Engineer: Which surface does the binder cover? The target is a tetracyclin repressor-like C-terminal domain-containing protein from Enterobacteriaceae, and the binder is a 63-residue minibinder.

Target: MKSRPWEAALENYLSAVAQCFTDKSTPSGCFIICTSSVLAASSEDIAATIKARHAVQEQTLVRFLEIRQQKGEIPAERNIRCLAKYLCCIIQGMSVSARENASYEELMQIVKTTVMLMPQLKKI

Starting binder: GPELEDELMRFLRESKELMKVLAEIAKRFANKSSADIQAAIAYFEENHSYEPAKALIDEIAAQ

Here is the predicted structure of the unmutated complex.
Amino acid sequence: MKSRPWEAALENYLSAVAQCFTDKSTPSGCFIICTSSVLAASSEDIAATIKARHAVQEQTLVRFLEIRQQKGEIPAERNIRCLAKYLCCIIQGMSVSARENASYEELMQIVKTTVMLMPQLKKI
Amino acid sequence: GPELEDELMRFLRESKELMKVLAEIAKRFANKSSADIQAAIAYFEENHSYEPAKALIDEIAAQ
């Protein structure tokens, strides 16, 4: 059977996020999509910038899910803002795990679990 | 569609670039003003790239 295009796109995005969080070319404490708490503590300007990036990530995911809802792939009554927040929580958990030395393979298990559960998550 | 998928990936790439800028600021700007920090961040927002922002950080840090 054909995979649904939006689940594939979501998996691709989450896989790239997992790669980003385990990429050793980025300075330590620079897990951008999470709360880089070390960097945020160094300056109020840095903290505000990180907070703004988290808000844009969530808003972009909301827009992504809205399009899928408009296409009938997600039920019209589903609260997609809550689903976007859920996905943001998964991403932040991945970043915390990476800071605690989770490997790319370990993060990918989280990604695959998230994608496998998507049919159930969009019903809630 | 494909445009919004590209937007997510572009946002991720830009976020990685921004994180390098923030790490440089944290490393190099221990005693610099909020205005200097904001200038470096704003320059990144305008250019969407690490290298121009890094060059400005180097210039400010040399002052």

Analyst: A mostly helical face. The binder's first helix runs from the target's Phe64 and Tyr13, past Arg53, to Ile46, while its second helix meets the target's Asp45. All structures and binding changes here are computed predictions, not measurements.

Engineer: Would you keep F11A or drop it?

Analyst: Drop it; predicted binding suffers. The binder's Phe11, in the first helix, lies against the target's Arg53, Val56 and Gln57, with a backbone hydrogen bond to Arg53. Alanine loses all that and only grazes the target's Thr60, so the ring probably seats this stretch.

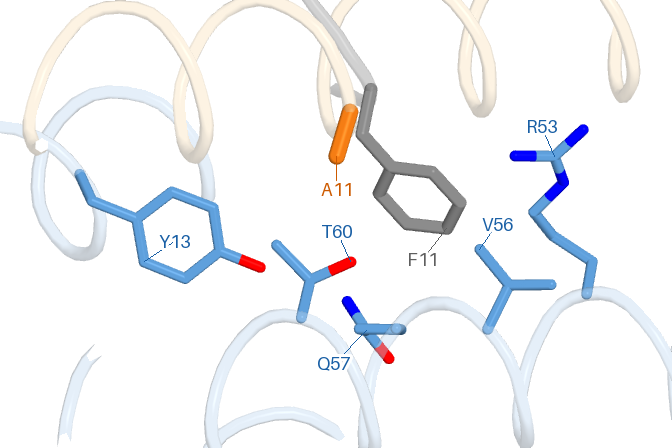
F11A, with the old side chain gray, the new one orange and target residues, including Arg53, Val56 and Gln57, blue. Throughout, dashed lines are the polar contacts of just the one model drawn; the text counts only contacts that most of the models share.

Engineer: What is the expected affinity change for E45D?

Analyst: A large predicted decrease. The binder's Glu45, in the second helix, only brushes the target's Arg53, yet the mutant has no reliable pose. Aspartate is shorter and less suited to helices, but that faint contact explains little.

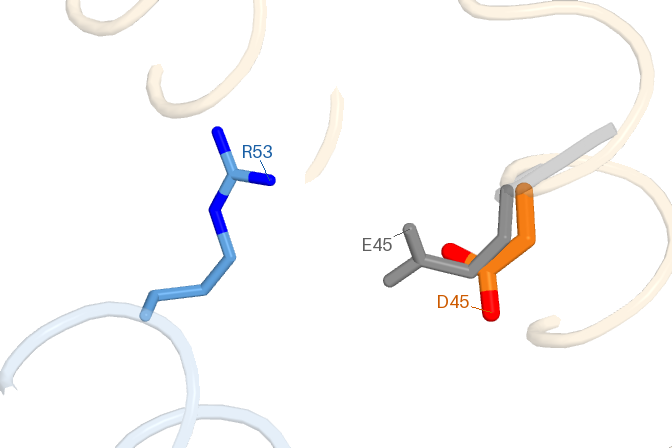
E45D beside the target's Arg53.

Engineer: What does G1S do to affinity?

Analyst: Leaves it about the same, as modelled. The binder's terminal Gly1 skims the target's Ile67, Arg68 and Lys71, and serine skims the first two. This loose end seems to contribute little.

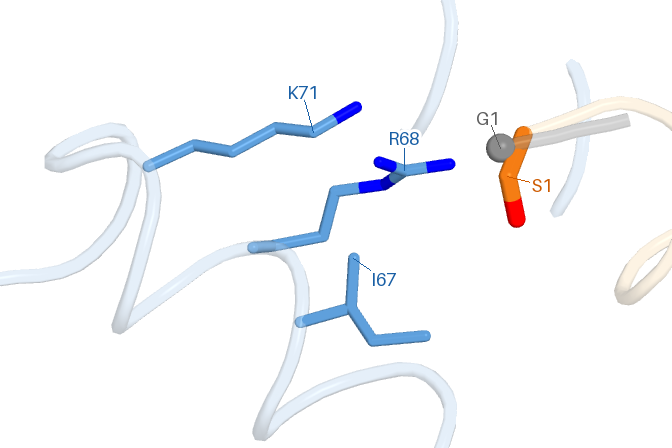
G1S near the target's Ile67, Arg68 and Lys71.

Engineer: What's the verdict on L22Y?

Analyst: Unfavourable, with much weaker predicted binding. The binder's Leu22, in the first helix, nestles against the target's Ile46, Thr49 and Ile50. With tyrosine there is no dependable pose; its large, polar-tipped ring may not fit this greasy patch.

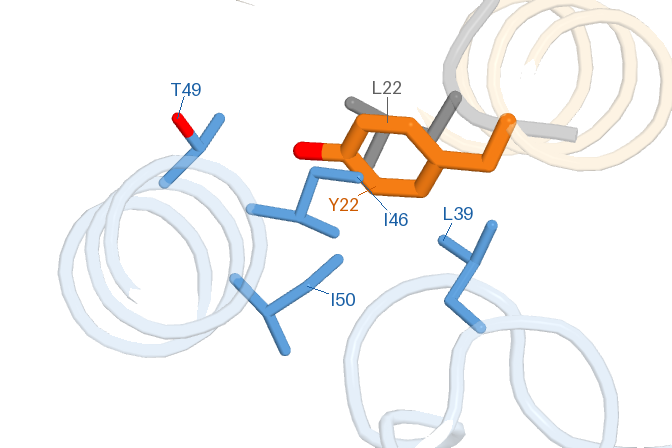
L22Y with the target's Ile46, Thr49 and Ile50.

Engineer: And L22V, keep or drop?

Analyst: Drop it; modelled binding falls sharply, again without a trustworthy pose. Valine is hydrophobic but probably too short to reach the same patch. With larger and smaller residues both faring badly, the site appears to need leucine's shape.

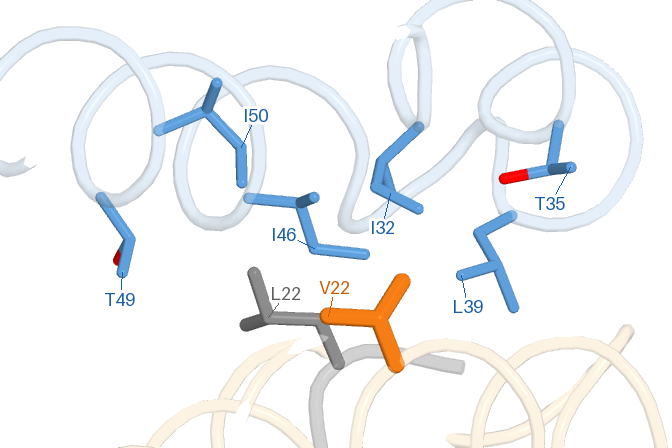
L22V with the target's Ile46, Thr49 and Ile50.

Engineer: What affinity change is expected for S34R?

Analyst: A predicted increase, so this becomes the working design. The binder's Ser34, in the second helix, hydrogen-bonds to the target's Asp45. Arginine forms salt bridges to both Glu44 and Asp45, its reach and positive charge apparently suiting this acidic pair. The binder's Lys16, Leu22 and Ile37 also gain packing against the target's Thr26, Ile32 and Ser42, respectively.

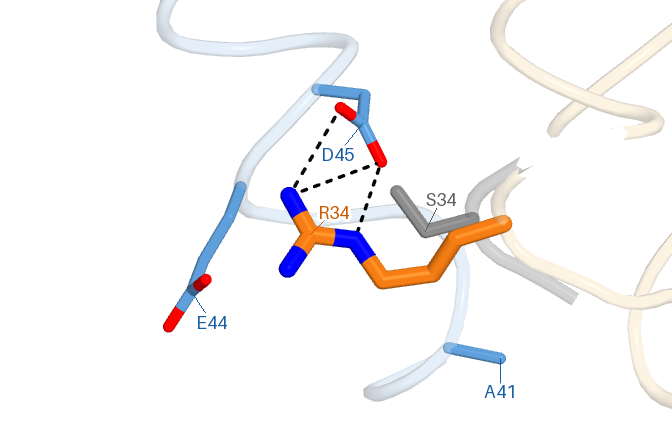
S34R beside the target's Glu44 and Asp45.

Engineer: What does R34N then do to affinity?

Analyst: Reduces it greatly, in the prediction. Short, neutral asparagine cannot make those salt bridges, and no convincing pose emerges. Lost charge is probably only part of it, since the original serine is neutral too and does hold a pose.

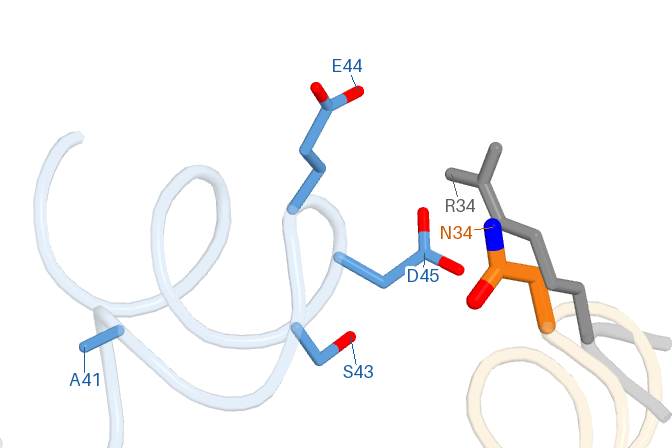
R34N near the target's Glu44 and Asp45.

Engineer: Your verdict on I37V?

Analyst: Neutral, with predicted binding essentially unchanged. At binder position 37, in the second helix, both side chains rest against the target's Ser42 and Asp45. The extra methyl group looks dispensable, but the working design keeps isoleucine.

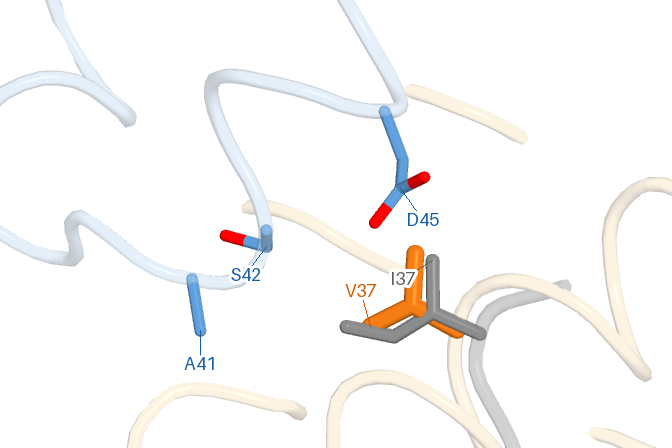
I37V with the target's Ser42 and Asp45.

Engineer: Would you keep R34P?

Analyst: No; computed binding suffers badly. Proline gives up both salt bridges and merely grazes the target's Asp45. The binder's Lys16 and Leu22 lose their added contacts, though its Met19 and Ile41 pick up the target's Phe31 and Thr49. This again suggests that the acidic pair favours a long, positive partner.

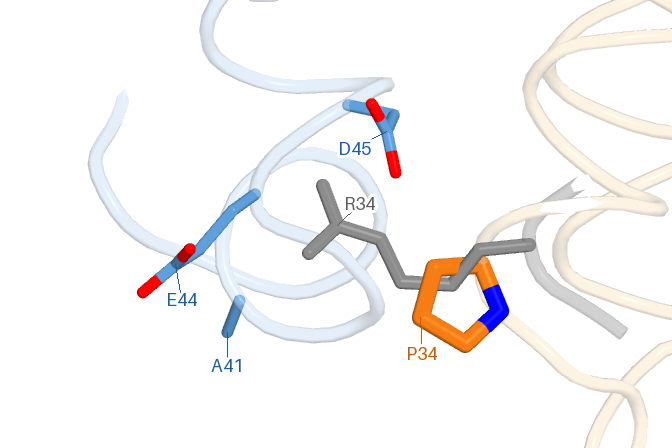
R34P near the target's Glu44 and Asp45.

Engineer: What should we expect from I25V?

Analyst: A large drop in predicted affinity. The binder's Ile25, in the first helix, makes only glancing contact with the target's Ser42 and Ile46, yet valine leaves the pose uncertain. The contacts don't explain that; isoleucine may support the binder's own packing.

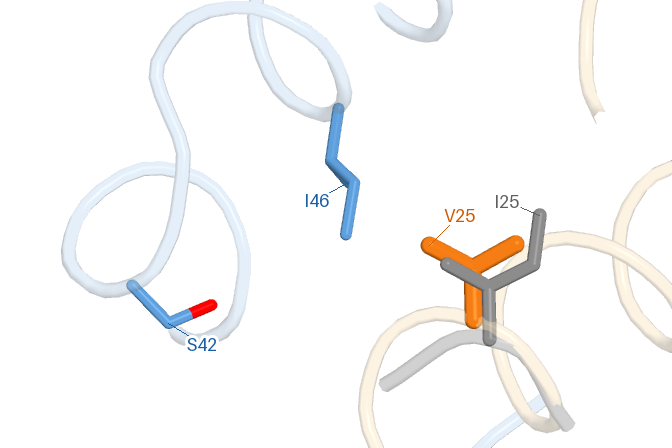
I25V near the target's Ser42 and Ile46.

Engineer: How does E5Q affect affinity?

Analyst: Hardly at all, as computed. The binder's Glu5, early in the first helix, leans on the target's Ala9, and so does glutamine. That contact needs no charge, which probably explains the tolerance. Glutamate stays.

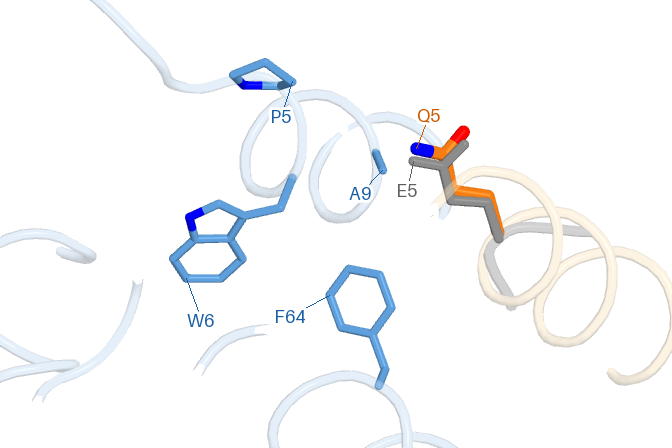
E5Q with the target's Ala9 and Phe64.

Engineer: What's the verdict on K27W?

Analyst: Strongly unfavourable for predicted binding. The binder's Lys27, late in the first helix, has no consistent contact with the target, but the tryptophan mutant has no credible pose. No lost contact accounts for it, though a bulky aromatic might disturb the fold or its approach.

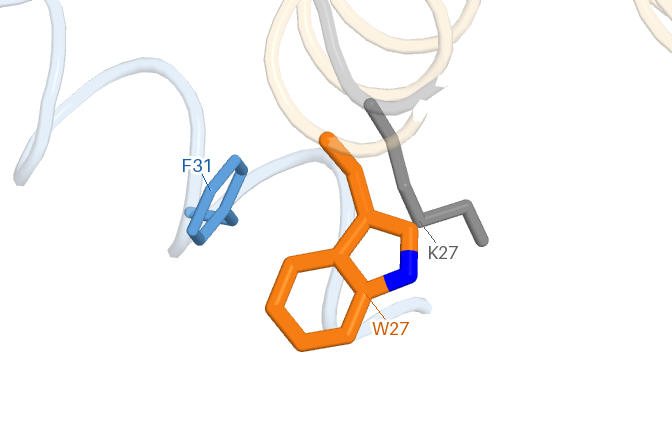
K27W near the target's Phe31.

Engineer: Keep L8E or drop it?

Analyst: Drop it; binding is predicted to be far weaker. The binder's Leu8, in the first helix, sits among the target's Tyr13, Thr60, Leu61 and Phe64. Glutamate yields no reliable pose, plausibly because burying a charge in this largely hydrophobic pocket means shedding water with no opposite charge to compensate.

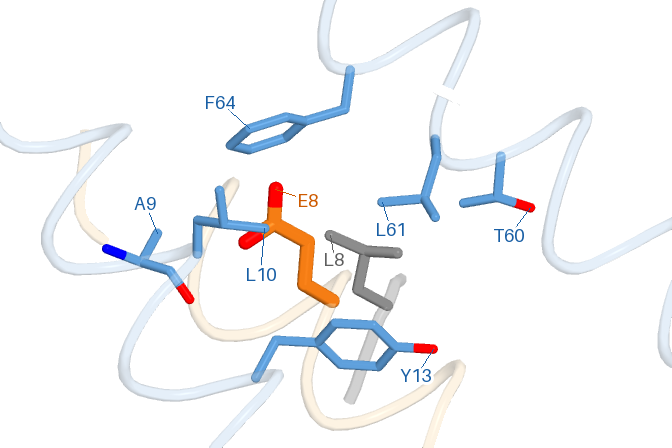
L8E laid onto the earlier design's pose, among the target's Tyr13, Thr60, Leu61 and Phe64.

Engineer: What is the expected affinity change for L4E?

Analyst: An increase in the prediction, so it joins S34R in the working design. The binder's Leu4, one helical turn from its Leu8, lies on the target's Arg63, Phe64 and Ile67. Glutamate retains the last two and adds salt bridges to the target's Arg68 and Lys71. The binder's Glu5 now pairs with Arg68 too, while its Leu22 loses the target's Ile32. At this basic rim, glutamate can apparently pack with its stem and pair with its tip.

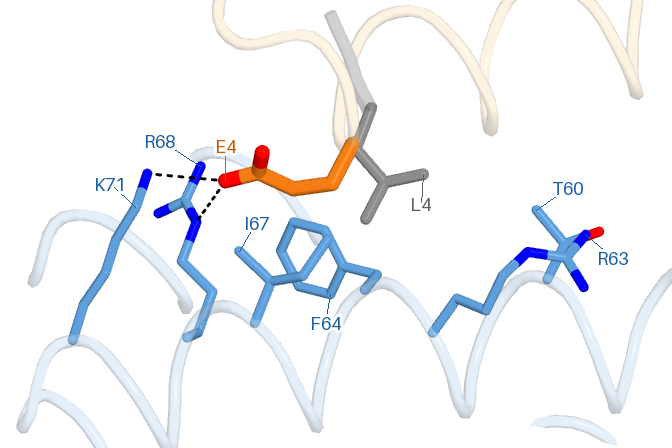
L4E with the target's Phe64, Ile67, Arg68 and Lys71.

Engineer: What does A23L do to affinity?

Analyst: Little, by prediction, so alanine stays. The binder's Ala23, in the first helix, meets the target's Pro27, whereas leucine just brushes Cys30. The binder's Ile41 gains the target's Thr49, while its Glu14 and Ile37 lose packing on Arg53 and Ser42. The added bulk seems only to reshuffle contacts.

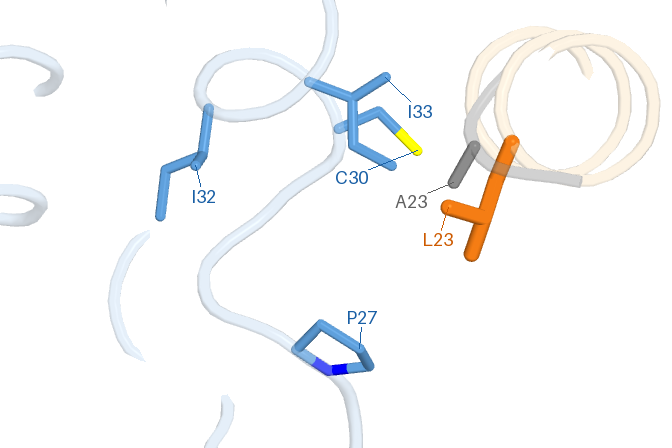
A23L near the target's Pro27 and Cys30.

Engineer: And the verdict on N31D?

Analyst: Neutral; modelled binding holds about level, and asparagine stays. Neither residue at this binder loop position makes lasting contact with the target, so the new charge presumably faces solvent. The binder's Ile37 slips off the target's Ser42 at no evident cost.

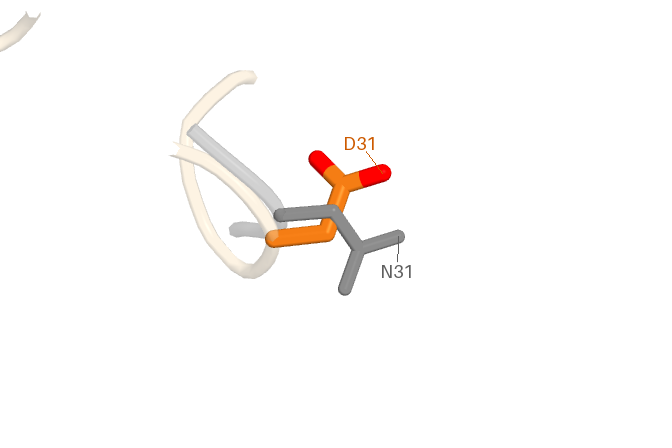
N31D, with no target residue close enough to be drawn.

Engineer: Would you keep or drop I41V?

Analyst: Drop it; expected binding weakens greatly. The binder's Ile41, in the second helix, presses on the target's Asp45, whereas valine only skims Thr49. The binder's Glu14 also stops packing against the target's Arg53, but that is tolerated in A23L, so valine's shorter reach is the likelier cause.

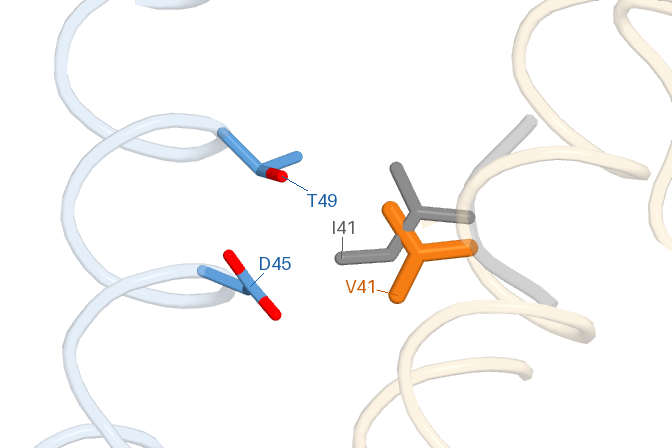
I41V with the target's Asp45 and Thr49.

Engineer: What affinity change do you expect for A26S?

Analyst: A large computed decrease. The binder's Ala26, in the first helix, lightly touches the target's Ser36, Leu39 and Ile46; serine retains only Ile46. The binder's Glu14 loses both its packing and its salt bridge with the target's Arg53, and its Ile41 leaves Asp45. A hydroxyl among these mostly nonpolar neighbours may shift the whole binder.

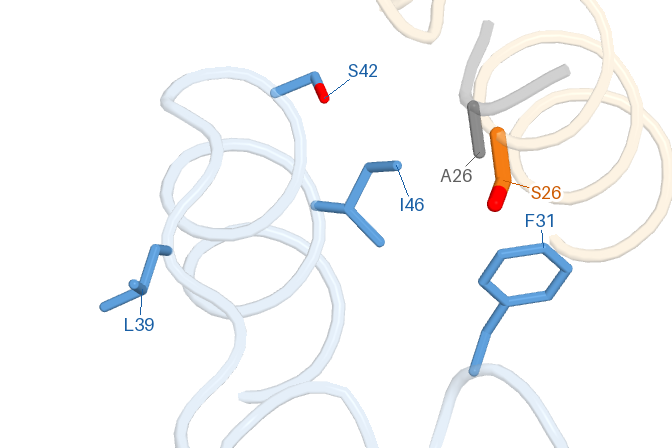
A26S near the target's Leu39 and Ile46.

Engineer: Which design comes out best overall?

Analyst: The one carrying L4E+S34R. It has a confidently modelled interface and far better predicted binding than the start.

Final binder: GPEEEDELMRFLRESKELMKVLAEIAKRFANKSRADIQAAIAYFEENHSYEPAKALIDEIAAQ

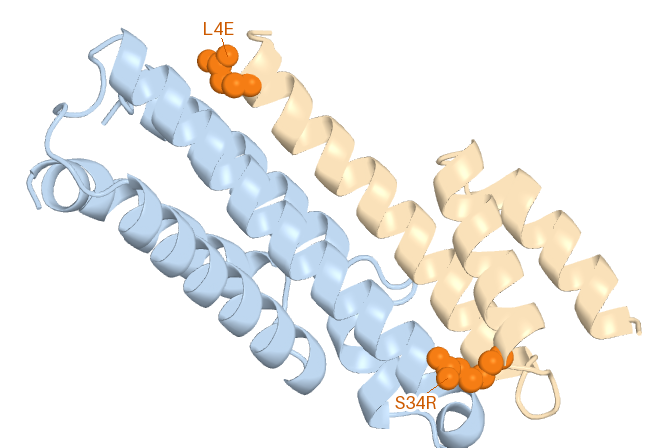
The final complex, with the target pale blue, the binder pale orange and the changed side chains at binder positions 4 and 34 as orange spheres.

Engineer: So what does this target want from a binder?

Analyst: The predictions favour a well-fitted hydrophobic middle with complementary charges at each end. In the middle, the binder's Leu8 fills the pocket by the target's Tyr13 and Phe64, its Phe11 lies against Arg53 and Val56, and its Leu22 covers Ile46 and Ile50. At the ends, they favour glutamate at binder position 4, facing the target's Arg68 and Lys71, and arginine at 34, facing Glu44 and Asp45.

They also favour retaining the binder's Ile25, Ala26, Lys27, Ile41 and Glu45, although most of these make little contact. Binder positions 1, 5, 23, 31 and 37 tolerate the substitutions tried. The changes to avoid, on these predictions, are burying a charge at 8, losing the ring at 11, resizing 22, shortening 25, 41 or 45, and adding polarity at 26 or aromatic bulk at 27.